Scientist: The starting design is an antibody Fv against ThiS, a thiamine biosynthesis protein from Sulfobacillus.

Target: MVITINGESSTIEHGMTVSGLLNSLGVTHQAVAVMVEGAIVSREQFGHVTLQPGQSVEIIRFVGGGY

Starting design: VH: QVQLVQSGAEVKKPGSSVKVSCKASGGSISKALVSWVRQAPGQGLEWMGWILPAYGKTNYAQKFQGRVIITADESSNTAYMELNSLKSEDTAVYYCAKEDITGDIRDSGGSHDGSLIWGQGTMVTVSS VL: DIVLTQTPLSLPVSLGDQASISCRSSQSPLESDAGAVFHWYLQKPGQSPKLLIYKVSNRASGVPDRFSGSGSGTDFTLKISRVEAEDLGVYFCSQHFILEWQTFGAGTKLELK

Structure prediction before any mutation:
Amino acid sequence: MVITINGESSTIEHGMTVSGLLNSLGVTHQAVAVMVEGAIVSREQFGHVTLQPGQSVEIIRFVGGGY
Amino acid sequence: QVQLVQSGAEVKKPGSSVKVSCKASGGSISKALVSWVRQAPGQGLEWMGWILPAYGKTNYAQKFQGRVIITADESSNTAYMELNSLKSEDTAVYYCAKEDITGDIRDSGGSHDGSLIWGQGTMVTVSS
Amino acid sequence: DIVLTQTPLSLPVSLGDQASISCRSSQSPLESDAGAVFHWYLQKPGQSPKLLIYKVSNRASGVPDRFSGSGSGTDFTLKISRVEAEDLGVYFCSQHFILEWQTFGAGTKLELK
């Protein structure tokens, strides 16, 4: 299925969670914030929120890991 | 060298409003999270909220919801915090703080220490 | 709501002493999949707060190695191996759920006897 990640189209496996997406990209979960369709996904929900076709995902990395 | 310079001290009457500015130099607020924290005299630190200017997103602590407005003007590289319906217990030093963000997620080896920069603080005194 | 309890609130020392400051969280930052983060800040007299230790045990840039942080569960500790005059001030612990909320301890004043 196709989603948009930081403004660029990407093909991902069906049923992938936010956590699964971050793992496939090699992204450290603690260093980022994630928005799906403009809504912030709480870190407790990374393993539970499933991505849907055509969704826009923003991944924001905190350069110092978040303070 | 990044610096945050805040507007000068203010004395306000109860029921009025204050708007504190926080101008960044040497770095952009567009690539940042800007947070506001206050400190009442002799007290600890209290988080008020943040803005992500590049994403048009804000979040406020529940205590301040409905009274605080955090904005940014990217063209002047300045963030603002407005606090309405002031009470004497709002007497405090108000700080802005800035942390760098990026959308570059593909650099798996690009981790490095970011900086957290604080403004000098703005004293707001609310007295009748 | 999460409460951070710092002890002691005042810590009188002589220069060269070892100092130890404790912070207890009402809810462990390390038990969440979201990974709340735990930090220490130092506020010197007349200055804004500055980051000292981030993510429990990592020294911020320019922080001397006499500062160390540790902790697990709900209990976190900041240690200074040999107190110097520039270390005097108020130390705050902080627990931060990034883009959600942040809380601070009440502070520990490190001061000369």
């Amino acid at each position: 299925m196709v989603i948009t990640i930081n403004g660029e189209s990407s093909t991902i496996e069906h049923g992938m969670t936010v956590s699964g997406l971050l793992n496939s990209l090699g992204v450290t979960h603690q260093a980022v914030a994630v928005m799906v369709e403009g809504a912030i996904v709480s870190r407790e929900q990374f393993g539970h929120v499933t991505l849907q076709p055509g969704q826009s995902v923003e991944i924001i990395r905190f350069v110092g890991g978040g303070y | 060298q990044v610096q945050l310079v805040q507007s000068g001290a203010e004395v306000k009457k109860p029921g009025s409003s204050v708007k504190v500015s926080c101008k960044a130099s040497g770095g952009s607020i567009s690539k940042a999270l800007v947070s506001w924290v206050r400190q009442a005299p002799g007290q600890g630190l209290e988080w008020m909220g943040w803005i992500l200017p590049a994403y048009g997103k804000t979040n406020y602590a529940q205590k301040f919801q409905g009274r605080v407005i955090i904005t940014a003007d990217e063209s002047s590289n300045t963030a603002y915090m407005e606090l309405n319906s002031l009470k004497s217990e709002d007497t405090a030093v108000y700080y802005c703080a800035k942390e760098d963000i990026t959308g570059d997620i593909r650099d798996s080896g690009g981790s490095h220490d970011g900086s957290l920069i604080w403004g000098q603080g703005t004293m707001v005194t609310v007295s009748s | 709501d999460i409460v951070l309890t710092q002890t002691p609130l005042s810590l009188p020392v002589s220069l060269g002493d070892q100092a130890s400051i404790s912070c207890r969280s009402s809810q462990s930052p390390l038990e969440s999949d979201a990974g709340a983060v735990f930090h220490w800040y130092l506020q010197k007299p007349g200055q804004s707060p500055k980051l000292l230790i981030y993510k429990v045990s990592n020294r911020a840039s320019g922080v001397p190695d006499r500062f160390s942080g540790s902790g697990s569960g709900t209990d976190f500790t900041l240690k200074i191996s040999r107190v110097e005059a520039e270390d005097l001030g108020v130390y705050f612990c902080s627990q931060h759920f990034i883009l959600e909320w942040q809380t601070f301890g009440a502070g520990t004043k490190l001061e000369l006897k």

How does it sit?

Colleague: CDR-H3 pairs backbone to backbone with target Arg61 and Val63, while CDR-H2 covers Met35, Ile40 and Ile60. The target's tail, ending in Gly66 and Tyr67, lies between the antibody chains. H: and L: mark heavy and light residues, numbered sequentially along each chain; unprefixed residues are the target's. All structures and outcomes here are computed, with no binding measured.

Scientist: The first round is H:W50Y + H:G110E + L:E100L. H:Trp50 rests on Ile40, H:Gly110 grazes Arg61, and L:Glu100 brushes Ser42 and Arg43. Is this a predicted improvement?

Colleague: No, roughly equal. The pose shifts and H:Glu110 forms a salt bridge with Arg61, perhaps offset by lost packing on Ile40, Phe62 and Tyr67.

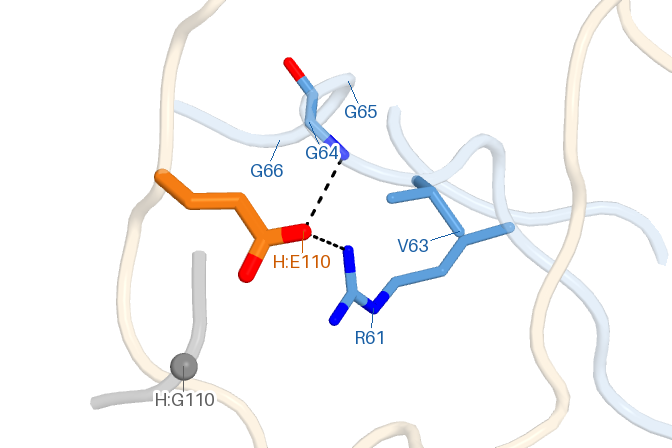
H:G110E near Arg61, old binder overlaid on the new pose, with the old side chain gray, the new orange and target residues blue. These views use one predicted model apiece and draw its polar contacts as dashes; the text follows the consensus of the predictions, so the two can differ.

Scientist: Next is H:T102L + L:E100D. H:Thr102 pairs with Arg61's backbone and touches Val63; L:Glu100 has only glancing contacts. Does predicted binding stay intact?

Colleague: No, it suffers. H:Leu102 keeps its contacts, but L:Asp100 loses touch and H:Asp100 releases Val63. Disturbed backbone pairing may be the cost.

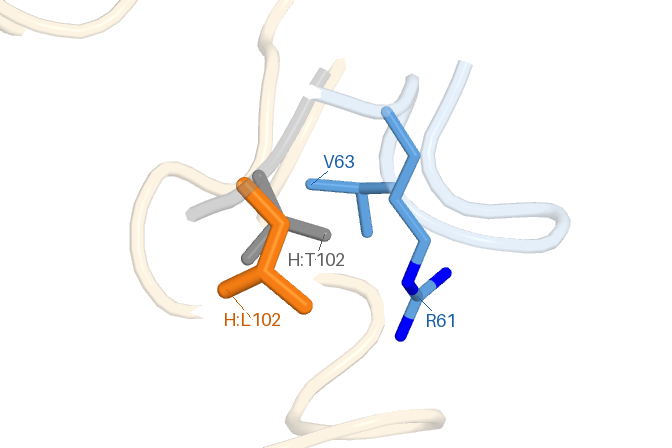
H:T102L beside Arg61 and Val63.

Scientist: H:T102D + H:S111G + H:G114R changes that threonine again, plus a serine without steady contact and a glycine grazing Tyr67. Would the modelled grip tighten or loosen?

Colleague: Loosen. H:Asp102 gains a salt bridge to Arg61 but leaves Val63, and the other two add little. Charge may be a poor trade for nonpolar packing here.

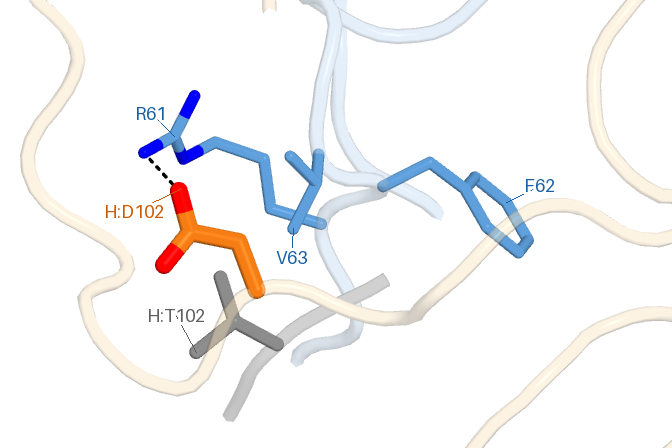
H:T102D with Arg61, Phe62 and Val63.

Scientist: H:Asp100 pairs with Val63, and H:Ile101 lies against Ile60 and Phe62. Is H:D100S + H:I101L predicted to hurt?

Colleague: Yes, it likely hurts. Both keep their partners, and H:Asp107 even gains a salt bridge to Arg61, so the contacts don't explain it.

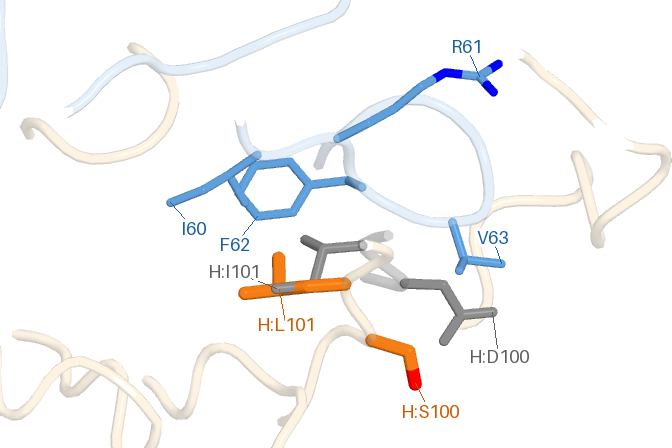
H:D100S and H:I101L along target residues Ile60 to Val63.

Scientist: H:His112 touches Val63, and L:Ala34 touches Arg43. Is H:H112N + L:A34S a stronger predicted binder?

Colleague: No, equivalent. H:Asn112 adds a backbone hydrogen bond to Val63 while L:Ser34 loses Arg43, which may cancel out.

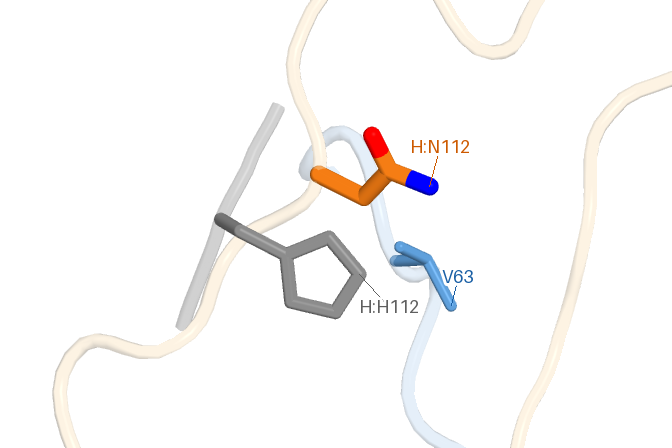
H:H112N beside Val63, with the old binder overlaid.

Scientist: Now H:E99M + L:A34N + L:H39L. Besides that alanine, it replaces H:Glu99, which touches Phe62 and hydrogen-bonds to the tail's backbone, and L:His39, which also holds the tail. A predicted gain or loss?

Colleague: Neither. H:Met99 keeps only Phe62, L:Leu39 disengages and L:Asn34 grazes Gln30. The pose shifts, and new L:Ile98 contacts with Val32, Ala33 and Arg43 may compensate.

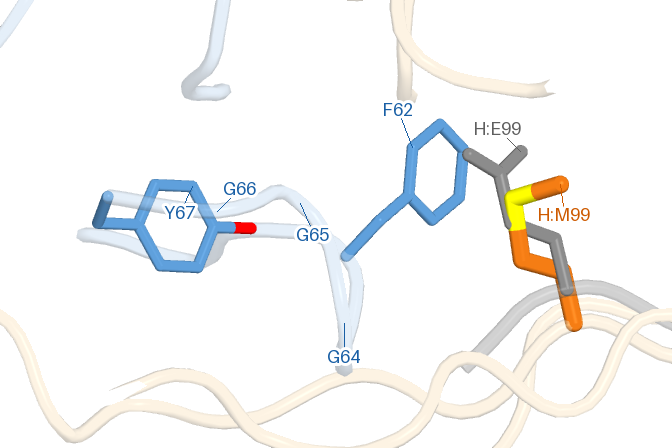
H:E99M with Phe62 and the tail from Gly64 to Tyr67.

Scientist: H:Asp104 hydrogen-bonds through its backbone to Arg61, and L:Val37 skims Gly66. Is H:D104P + L:V37Y predicted to beat the baseline?

Colleague: No, a step backward. L:Tyr37 reaches Ala31 and Phe62, but H:Pro104 loses the Arg61 bond. Proline has no backbone amide hydrogen to donate, which may be the trouble.

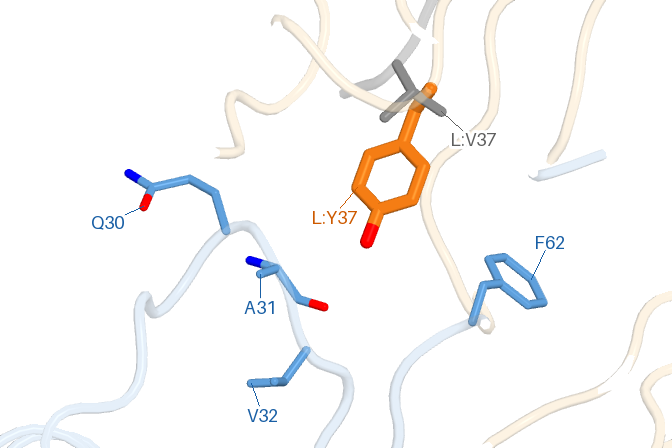
L:V37Y near Gln30, Ala31, Val32 and Phe62, with the old binder overlaid.

Scientist: H:Tyr55 covers Met35, Glu58 and Ile60, H:Glu99 holds the tail, and H:Gly114 grazes it. Does H:Y55M + H:E99W + H:G114F preserve predicted binding?

Colleague: No, it impairs it. H:Met55 reaches more nonpolar residues but leaves Glu58, H:Trp99 loses the Tyr67 hydrogen bond, and H:Phe114 only skims the tail. H:Lys57 also releases Gly38, so extra bulk seems not to replace polar anchors.

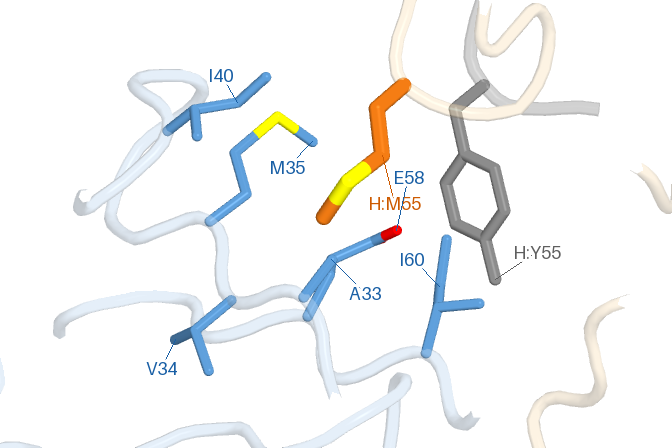
H:Y55M among Ala33, Met35, Ile40, Glu58 and Ile60.

Scientist: H:E99M + H:G103N + L:L99N replaces that glutamate, a glycine whose backbone bonds to Asn6, and a leucine on Ala33 and Phe62. Is the predicted hold tighter or looser?

Colleague: Neither, likely. H:Met99 again drops the tail, H:Asn103 adds packing on Asn6, and L:Asn99 trades Phe62 for Val32. Gains and losses seem to balance.

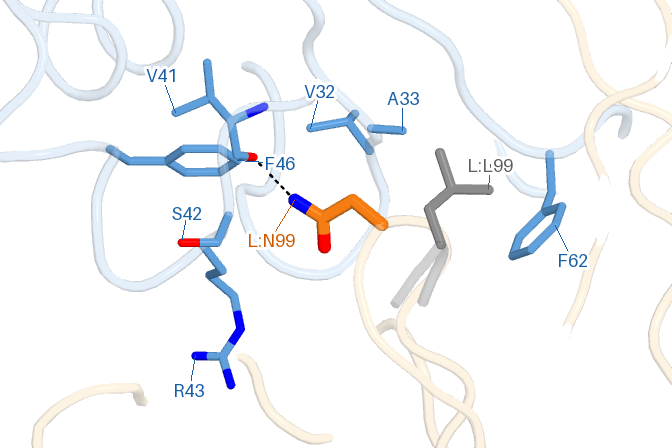
L:L99N near Val32, Ala33, Arg43 and Phe62.

Scientist: H:Asp100 pairs with Val63, H:Leu116 touches Tyr67, and L:Ala34 touches Arg43. Is H:D100E + H:L116Y + L:A34S expected to do harm?

Colleague: No, the interaction probably stays the same. H:Glu100 preserves the pairing, while H:Tyr116 leaves Tyr67 and L:Ser34 barely reaches Arg43. Those two contacts look dispensable.

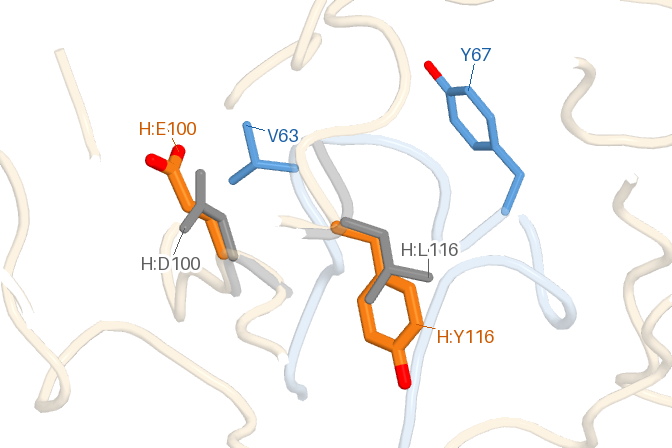
H:D100E and H:L116Y with Val63 and Tyr67.

Scientist: H:Gly103 bonds to Asn6, and L:Lys55 rests on Gly65. Is H:G103R + L:K55D predicted to bind more strongly?

Colleague: Yes, stronger, and it becomes the baseline. In a shifted pose, H:Arg103 keeps the Asn6 bond, adds another and forms a salt bridge with Glu58, which H:Tyr55 now hydrogen-bonds too. L:Asp55 bonds to Gly66's backbone. A long, positive side chain plausibly suits Glu58, though either mutation could contribute.

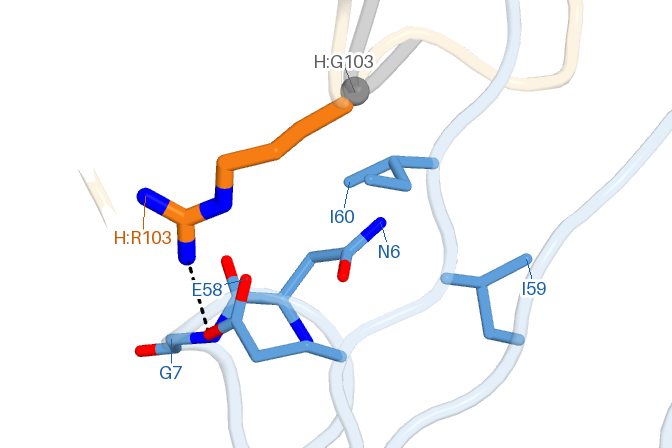
H:G103R near Asn6, Gly7 and Glu58.

Scientist: On this baseline, H:Thr102 holds Arg61 and Val63, L:Val37 touches Gln30, and L:Phe97 touches Gln30 and Arg43. Is H:T102A + L:V37M + L:F97V a computed gain or loss?

Colleague: A loss. H:Ala102 keeps its backbone bond but loses Val63, L:Met37 moves to Phe62, and L:Val97 scarcely reaches Arg43. The two smaller side chains probably leave packing gaps.

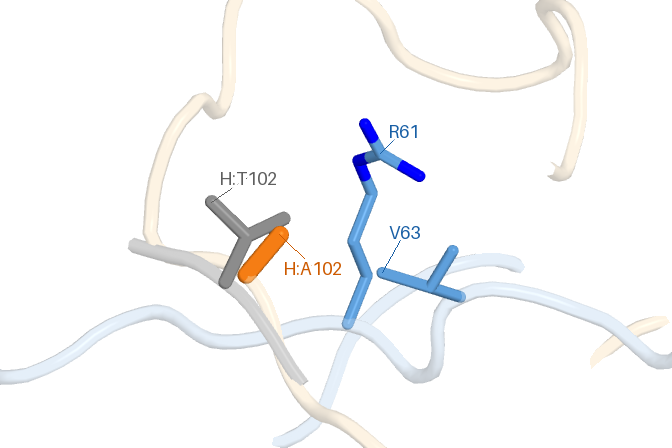
H:T102A beside Arg61 and Val63.

Scientist: H:Asp100 still pairs with Val63, and H:Gly110 now grazes Tyr67. Is H:D100N + H:G110A a predicted improvement?

Colleague: No, a setback. The pose shifts, H:Asn100 keeps the backbone bond but packs against Tyr67 instead, and H:Ala110 has no steady contact. Losing the charge or glycine's flexibility could matter.

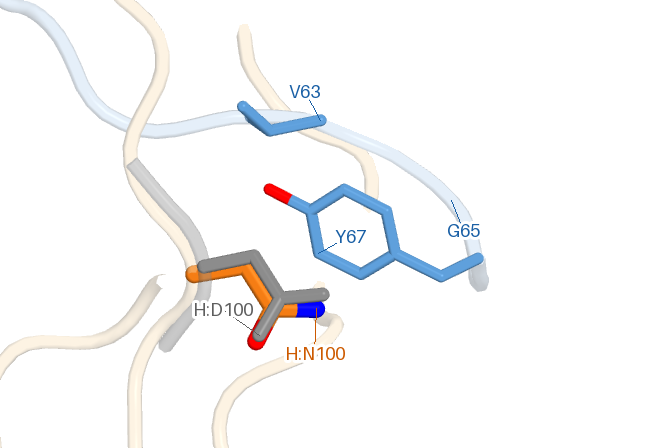
H:D100N with Val63, Gly65 and Tyr67.

Scientist: H:D100E + H:S111P + L:D55K changes that aspartate, a serine brushing Gly64 and Tyr67, and the light-chain aspartate bonded to Gly66. Does predicted binding survive?

Colleague: Yes, and it improves, giving a new baseline that retains H:Arg103. The pose shifts, H:Glu100 keeps Val63, H:Pro111 settles on Gly64, and the restored L:Lys55 skims Gly65. H:Glu99 regains hydrogen bonds to Gly66 and Tyr67. Proline may steady the loop, but its effect isn't isolated.

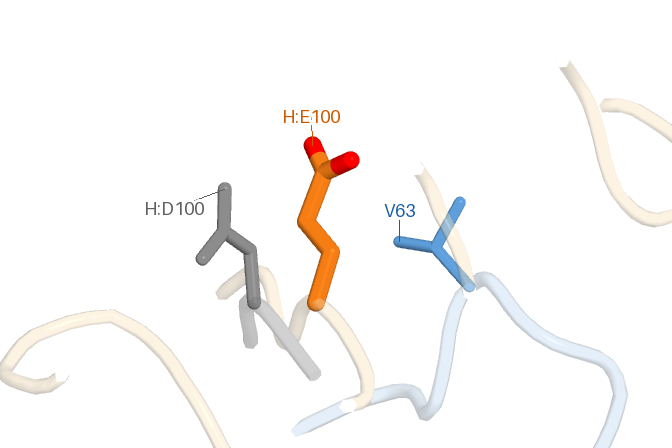
H:D100E beside Val63.

Scientist: Here H:Lys57 holds Gly38 and Ile40, L:Asp33 bonds to Ser19 and His29, and L:Phe97 lies against Arg43 and Glu44. Would H:K57G + L:D33S + L:F97Y tighten or loosen the modelled grip?

Colleague: Loosen it. H:Gly57 and L:Ser33 lose those hydrogen bonds, L:Tyr97 keeps only Arg43, and H:Tyr55's bond to Glu58 disappears. Shedding several polar anchors is the likely cost.

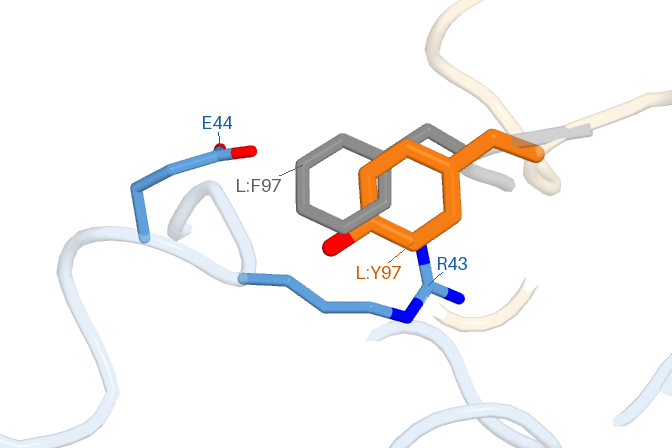
L:F97Y with Arg43 and Glu44.

Scientist: H:Tyr55 bonds to Glu58, H:Lys57 holds Gly38 and Ile40, and L:Leu99 touches Ala33 and Phe62. Is H:Y55F + H:K57R + L:L99I predicted to hurt?

Colleague: Yes, badly. H:Phe55 lacks the hydroxyl for Glu58, H:Arg57 leaves Ile40, L:Ile99 leaves Phe62, and H:Glu99 loses much of its tail contact. These conservative swaps may together unseat several parts of the interface.

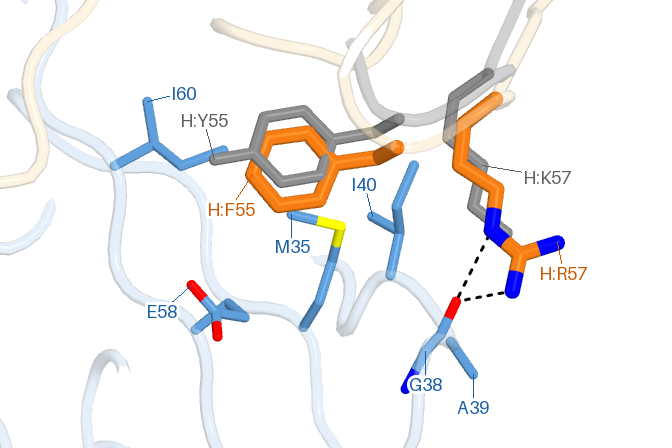
H:Y55F and H:K57R near Met35, Gly38, Ile40, Glu58 and Ile60.

Scientist: L:Ala34 now contacts Arg43 and Phe46, and L:His96 bonds to the backbone of Gly66 and Tyr67. Is L:A34G + L:H96S a stronger predicted binder?

Colleague: No, equivalent. L:Gly34 only brushes His29 and Gln30, and L:Ser96 hardly reaches the tail. The contacts don't explain why this costs so little.

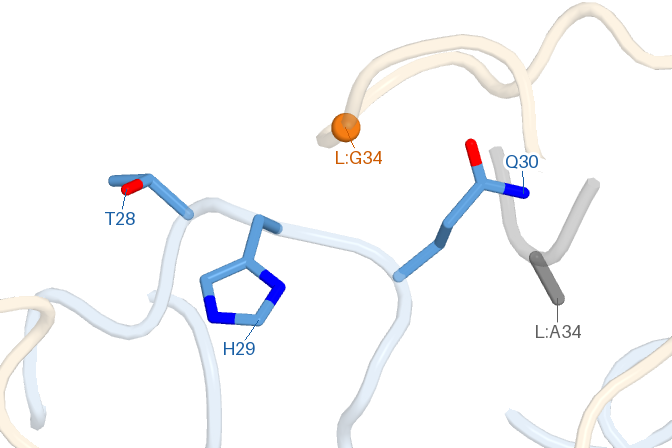
L:A34G near Thr28, His29 and Gln30, with the old binder overlaid.

Scientist: Which design comes out best overall?

Colleague: The one carrying H:D100E + H:G103R + H:S111P, with the original light chain. It is predicted to bind far better than the start, with a confidently modelled interface.

Final design: VH: QVQLVQSGAEVKKPGSSVKVSCKASGGSISKALVSWVRQAPGQGLEWMGWILPAYGKTNYAQKFQGRVIITADESSNTAYMELNSLKSEDTAVYYCAKEEITRDIRDSGGPHDGSLIWGQGTMVTVSS VL: DIVLTQTPLSLPVSLGDQASISCRSSQSPLESDAGAVFHWYLQKPGQSPKLLIYKVSNRASGVPDRFSGSGSGTDFTLKISRVEAEDLGVYFCSQHFILEWQTFGAGTKLELK

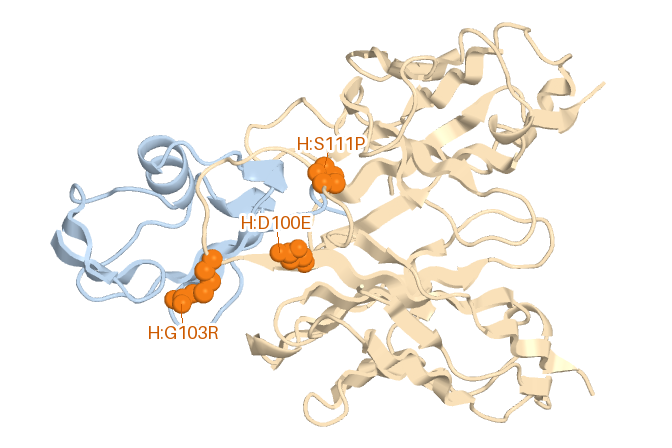
The final complex, target pale blue and binder pale orange, with changed side chains as orange spheres.

Scientist: What does this target want from a binder?

Colleague: The predictions favor CDR-H3 pairing with Arg61 and Val63, using an acidic residue at H:100, isoleucine at H:101 against Phe62, and threonine at H:102. They favor arginine at H:103 and tyrosine at H:55 around Glu58, lysine at H:57 reaching Gly38, and proline at H:111 against Gly64. H:Glu99 holds the tail, although variants with methionine there break even, and L:34 tolerates several small residues.

They disfavor variants that replace H:Thr102, put proline at H:104, or strip the polar anchors from CDR-H2, and an added salt bridge alone promises nothing. Since the mutations always come in groups, each single-position preference remains an inference.